Student: The target is a YgiT-type zinc finger protein from Betaproteobacteria: MRNRPTTCAICRQPSEPARIEEVTGAEKELKVTLRGMPVLVCANGHRHFVNPDFPLLLLDHLTELDEPKLPAGAEKGLIVRHFVCSDCGGELQAQPDHEHTFSFDVGLPQIDAFAVGLTTPVYRCSQCGREQVHSLRSLRKLTPAALAHAFKAAQIPHG

The starting minibinder is: QLLGGSEEYYDRALDQLYRIIRRNDIEYSIRMAWLFRRLRRAEEAGDEEAVEEAEEEMEEVLEEMPPGLRLLFLEVFLRV

Here is the predicted structure of the unmutated complex.
């Protein structure tokens, strides 16, 4: 049945399509915000993923982001590591300049599109003024936990 | 390398991890599934440093989680 709701495994009530307006999860300096995430919700408010693959498909998508969506510096040095601007090679400031939210739409197979924001400190290049994250590797290391914390904050899946 | 068994092991373990994600605490299950897939890719590439990094991160997550959940994941990763 194309439009038949899924039955909730917890309370056996029908589940209906819905969207979570906004939820944020954090890990260290990274915040992941999900806006309009599609979910299934039963009459008792139990929230479920729209399909079993959803959480890992989303995580794969977020950890495969690169330039130009996430401007990032390059790491140099083996003993004393430092970061340089990937455009011009200038030294990045040691302290972040401010937090920035990188926003984009996520399209996953057979799932309605929704928005994701990644909020993280950015570092300004002293030579060209370009603002960027320290490194994509560092950011990606935090993403699984930050996303999991967003799902936990949304109480999905219930249980 | 093991003939055929290594790929079958990863396929079965990942299927079990997907079932845990649907049933158990998402905080740990999504993190473990992601790390396990990274471990698989590192082994396929022959990248010993990446294998060690993924294994160390998995051990850290296992230490954070409740003992009952830890045992569930350890059973998924058994190779015997």
């Amino acid at each position: 049945m194309r439009n038949r709701p899924t039955t909730c495994a917890i309370c056996r009530q029908p589940s209906e399509p819905a969207r979570i307006e906004e939820v944020t999860g954090a890990e260290k300096e990274l915040k992941v915000t999900l806006r309009g995430m599609p979910v299934l919700v039963c009459a008792n408010g139990h929230r479920h993923f729209v399909n079993p693959d959803f959480p890992l498909l989303l995580l794969d998508h977020l950890t495969e982001l690169d330039e130009p969506k996430l401007p990032a510096g390059a790491e140099k040095g083996l003993i004393v590591r430092h970061f340089v601007c990937s455009d011009c090679g200038g030294e990045l400031q040691a302290q972040p300049d401010h937090e920035h939210t990188f926003s984009f739409d996520v399209g996953l197979p057979q799932i309605d599109a929704f928005a994701v924001g990644l909020t993280t400190p950015v570092y300004r290049c002293s030579q060209c003024g370009r603002e960027q994250v320290h490194s994509l590797r560092s950011l990606r290391k935090l993403t699984p936990a930050a996303l999991a914390h967003a799902f936990k904050a949304a109480q999905i899946p219930h249980g | 390398q093991l003939l055929g068994g290594s790929e079958e092991y990863y396929d079965r373990a990942l299927d079990q991890l997907y079932r845990i994600i649907r049933r158990n605490d998402i905080e740990y299950s999504i993190r473990m599934a992601w790390l396990f897939r990274r471990l698989r890719r590192a082994e396929e590439a022959g990248d010993e440093e990446a294998v060690e990094e993924a294994e160390e991160e998995m051990e850290e997550v296992l230490e954070e989680m409740p003992p009952g959940l830890r045992l569930l994941f350890l059973e998924v990763f058994l190779r015997v």

Tutor: Every structure and outcome here is a computer prediction, not a measurement.

Student: What do D25P and E57N do to the binder?

Tutor: This mutant scores above the starting design and becomes the template for further edits. Loop position 25 stays off the target, and position 57 only grazes target K141 either way. Proline may stiffen the loop, but these contacts don't explain the gain. Elsewhere, binder R41 gains a salt bridge to target D60.

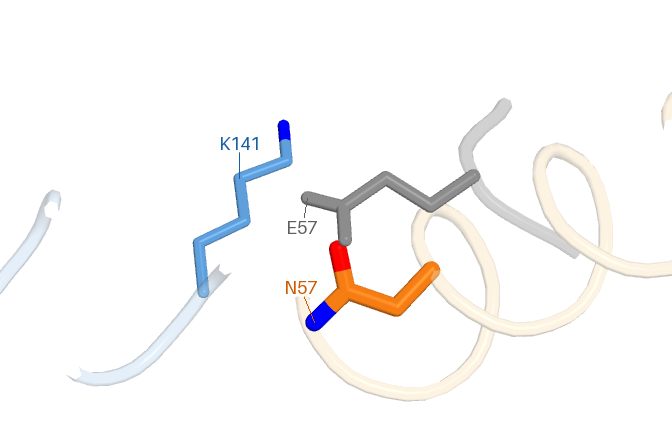
E57N beside target K141, with the old side chain gray, the new one orange and target residues blue. The close-ups each come from a single predicted structure, whose polar contacts are dashed; the text follows the consensus of the predictions, so the two can differ.

Student: What about I26L with R41Q?

Tutor: It falls far below the template. On the binder's second helix, I26 rests against target F49, F151, K152 and P157; leucine, branched differently, keeps only the phenylalanines. Neutral Q41 gives up the salt bridge to target D60. Either loss could matter.

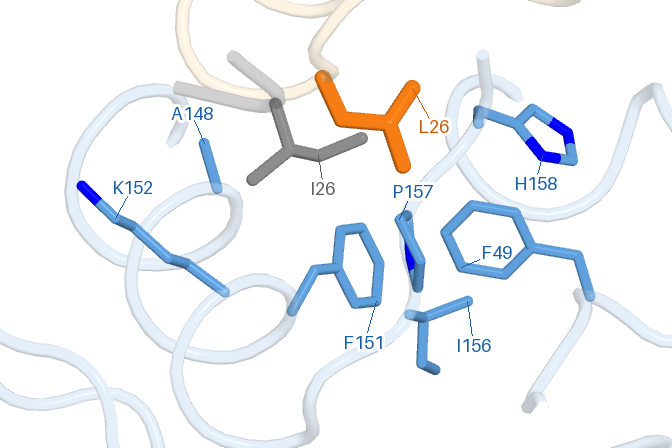
I26L among target F49, F151, K152 and P157.

Student: And I21Y with N24M?

Tutor: That scores above the template and replaces it. On the first helix, I21 only brushed the target, whereas tyrosine lies against its F49, P52 and P55 and hydrogen-bonds to the P52 backbone. Loop position 24 makes no lasting contact before or after, so the ring and its hydroxyl are the likelier cause, though the edits aren't separated.

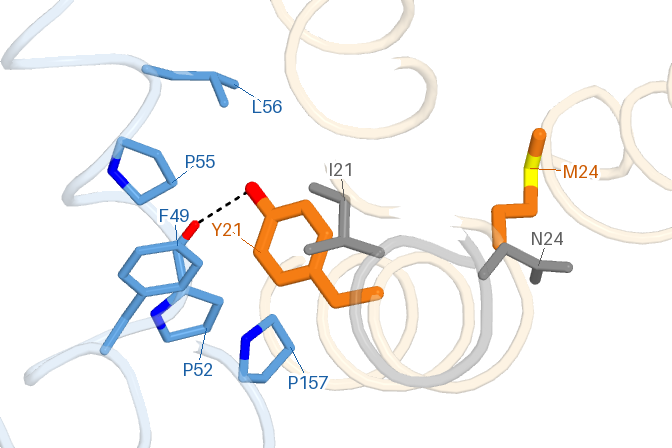
I21Y and N24M, with target F49, P52, P55 and L56.

Student: How do D11E and E27R fare?

Tutor: They land far below the template. Binder E27 formed a salt bridge with target K152, and arginine puts a positive charge beside that lysine instead. The repulsion plausibly outweighs the new salt bridge from binder E11 to target R2.

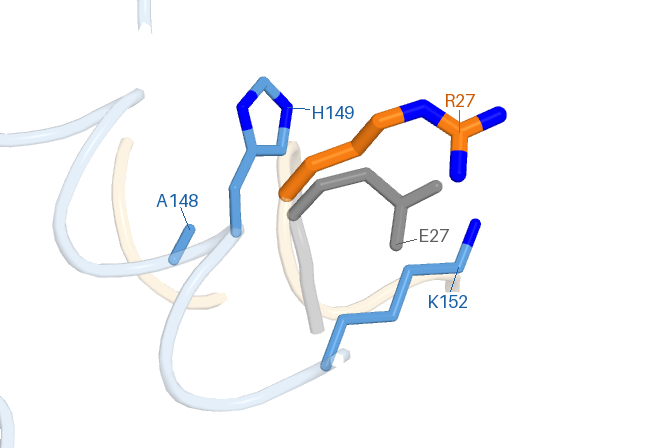
E27R near target A148, H149 and K152.

Student: Suppose we make R22E and A33L.

Tutor: The mutant scores above the template, so both edits carry forward. R22 leaned on target H158, while glutamate only skims target F49, P157 and G159. Leucine at 33 meets target L56 as alanine did, but offers more hydrophobic surface. Binder Y18 and I30 also settle against that leucine, and Y18 hydrogen-bonds to target D53. Better burial of target L56 may be the benefit.

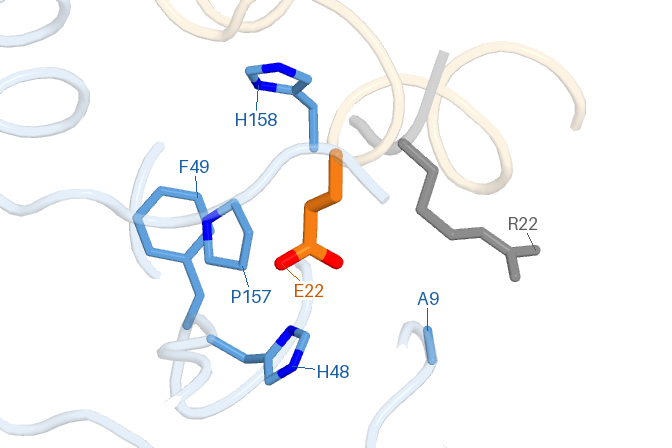
R22E near target F49, P157 and H158.

Student: What happens with E22Q and W34H?

Tutor: It scores about level with the template, which stays. Q22 rests on target P157. W34, on the second helix, covered target L56, L59, T63 and P144 and hydrogen-bonded to D60; the smaller histidine keeps only L59 and P144, at surprisingly little apparent cost.

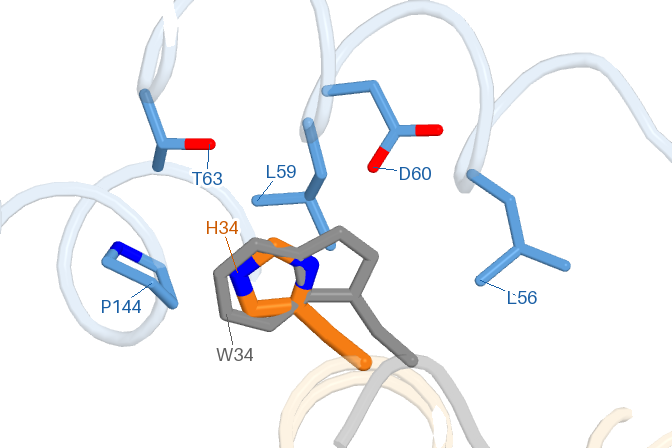
W34H with target L56, L59, D60, T63 and P144.

Student: And E53K with E60K, on the third helix?

Tutor: The pair scores below the template. Binder E60 loses its salt bridge to target K141, and position 53 no longer brushes target R137. Lysines probably suit this positive patch less well than glutamates do.

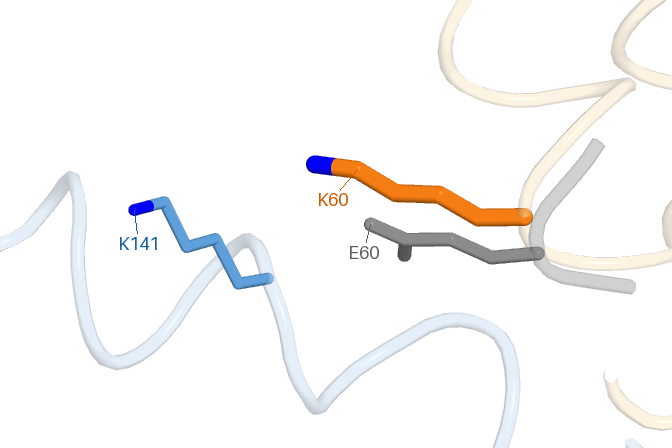
E60K and target K141.

Student: What if W34H comes with Y21H?

Tutor: Then the mutant drops far below the template. H34 still touches target L59, T63 and P144, but H21 loses tyrosine's ring contacts and backbone hydrogen bond. Since W34H was tolerated earlier, suspicion falls on Y21H, or on weakening both sites together.

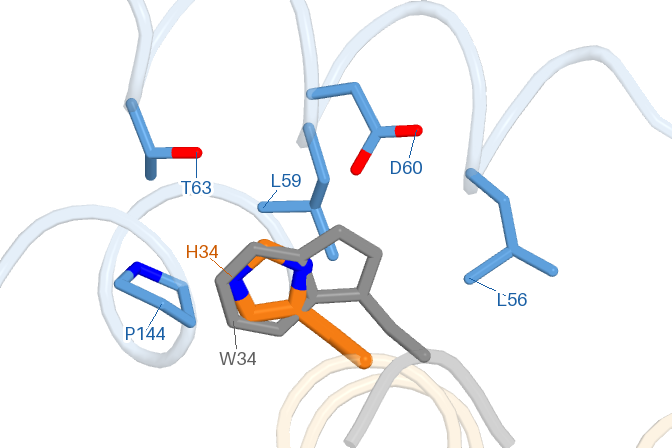
W34H facing target L56, L59, D60, T63 and P144.

Student: How about P25L and R31A?

Tutor: Far below the template, with no reliable placement on the target. Binder R31 lay along target P144 and A145, which alanine is probably too short to cover. P25 made no lasting contact but may have shaped the loop. Without a trustworthy structure, both ideas are guesses.

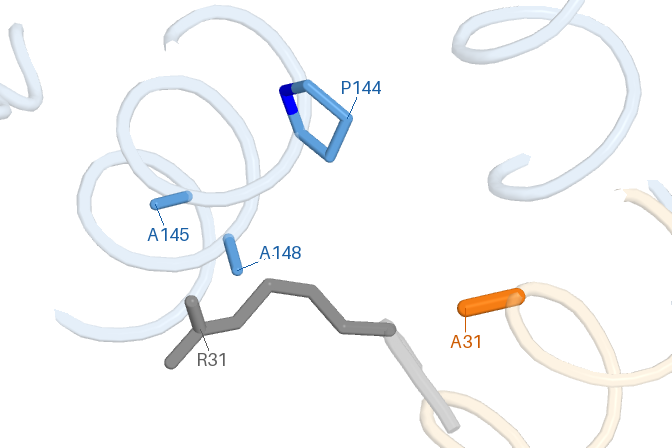
R31A, overlaid on the template's pose, near target P144, A145 and A148.

Student: Where do Y18H and E22I land?

Tutor: Below the template. On the first helix, Y18 touched target P52 and L56 and hydrogen-bonded to D53; histidine, with less reach, keeps only P52. I22 loses even glutamate's glancing contacts, so either edit could contribute.

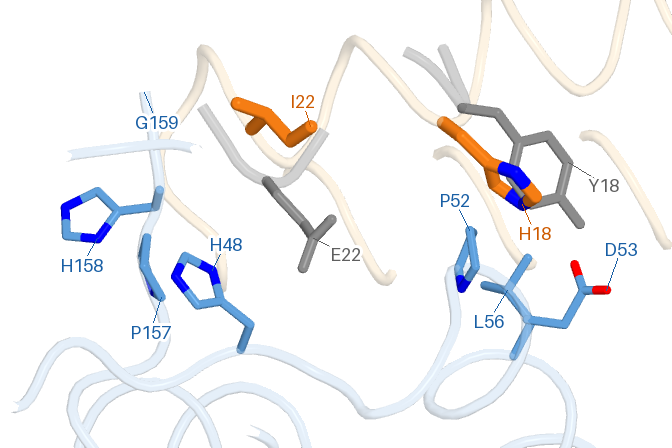
Y18H and E22I, with target P52, D53, L56 and P157.

Student: What do W34S and N57R give?

Tutor: A mutant far below the template, whose binding position is too uncertain to read. Serine would remove the ring lying over target L59 and P144. Binder N57 hydrogen-bonded to target K141, which might repel arginine. Neither explanation can be singled out.

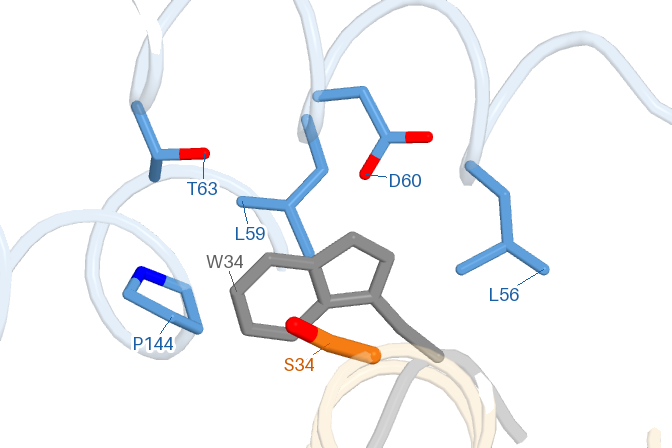
W34S with target L56, L59, D60, T63 and P144.

Student: And E22I paired with L33M?

Tutor: This scores below the template. I22 now touches target P157, and M33 meets target L56 as leucine did. However, binder Y18 and Y21 both lose their hydrogen bonds, perhaps because the first helix shifts. Both mutants containing E22I do poorly, but neither isolates it.

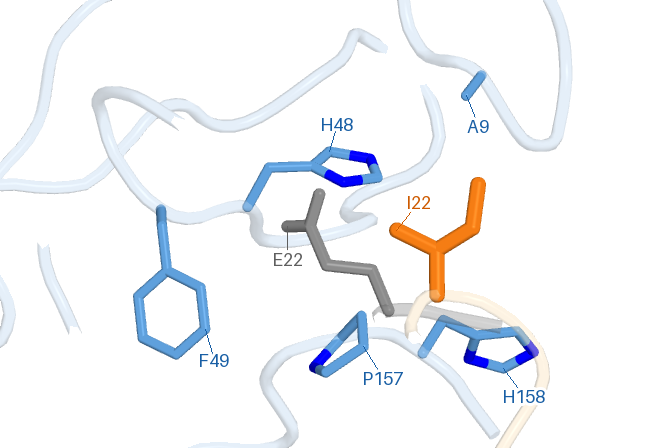
E22I near target F49, P157 and H158.

Student: What about two aromatics, I26Y and E27F?

Tutor: They score far below the template. Y26 loses isoleucine's hold on target F49, F151 and K152, perhaps through a poor fit. F27 finds target A145, A148 and H149 but cannot form the salt bridge to K152, and the new contacts don't appear to compensate.

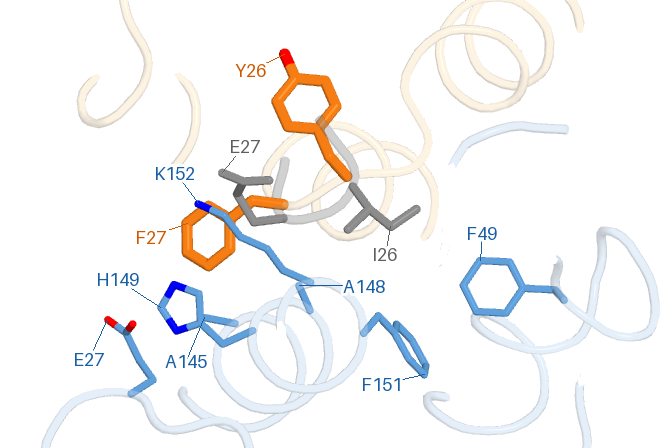
I26Y and E27F, with target F49, A148, H149, F151 and K152.

Student: How does W34H do alongside D47N?

Tutor: Roughly even with the template, which is kept. Binder loop position 47 stays off the target, and H34 again holds target L59 and P144. This suggests that a smaller ring can suffice there.

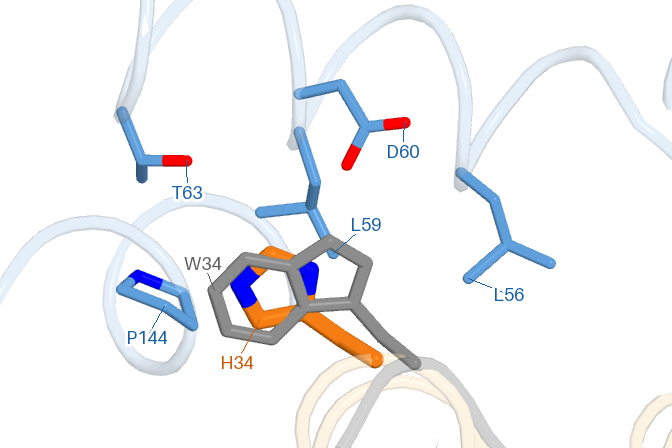
W34H beside target L56, L59, D60, T63 and P144.

Student: And E22H with R37G?

Tutor: That one comes in below the template. H22 merely grazes target H158 and G159, much as glutamate grazed that area. R37 lay against target L56 and formed a salt bridge with D60. Glycine does neither and tends to loosen helices, making it the likelier cause.

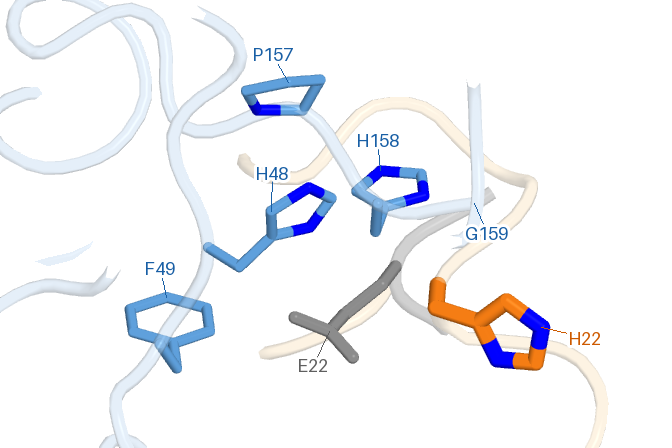
E22H near target P157, H158 and G159.

Student: What comes of Y18N and Y21L?

Tutor: The mutant scores below the template. N18 loses touch with the target, and L21 only skims target H158. The rings around target P52 and both their hydrogen bonds are gone, which probably explains the decline, though not why it is milder than with Y21H and W34H.

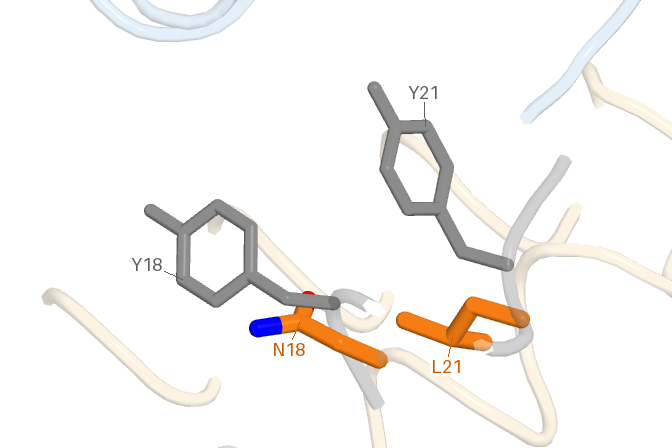
Y18N and Y21L, with the old binder overlaid on the new pose and no target residue close enough to draw.

Student: Which design is best overall?

Tutor: The one carrying I21Y, R22E, N24M, D25P, A33L and E57N. It scores far above the start, and its interface is predicted with confidence: QLLGGSEEYYDRALDQLYRIYERMPIEYSIRMLWLFRRLRRAEEAGDEEAVEEAEENMEEVLEEMPPGLRLLFLEVFLRV

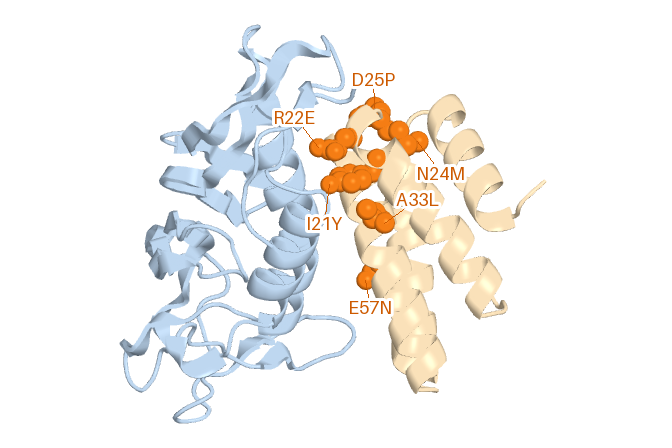
The final complex, with the target pale blue, the binder pale orange and the changed side chains as orange spheres.

Student: So what does this target want from a binder?

Tutor: The predictions favor a hydrophobic core bordered by complementary charges, though paired edits leave individual credit uncertain. On the binder's first helix, they favor tyrosines at 18 and 21, flanking target P52 and hydrogen-bonding to target D53 and the P52 backbone. On the second, I26 fits against target F49 and F151, I30 and L33 cover target L56, and R31 lies along target P144 and A145. Position 34 seems to want a ring, tryptophan or histidine, over target L59 and P144.

Around that core, they favor binder glutamates at 27 and 60 for target K152 and K141, with binder N57 also reaching K141. Binder arginines at 37, 38 and 41 pair with target D60, and R38 also with target E64.

They argue against positive charges facing those target lysines, replacing either tyrosine with something smaller, reshaping I26, or cutting binder positions 31, 34 and 37 down to tiny residues.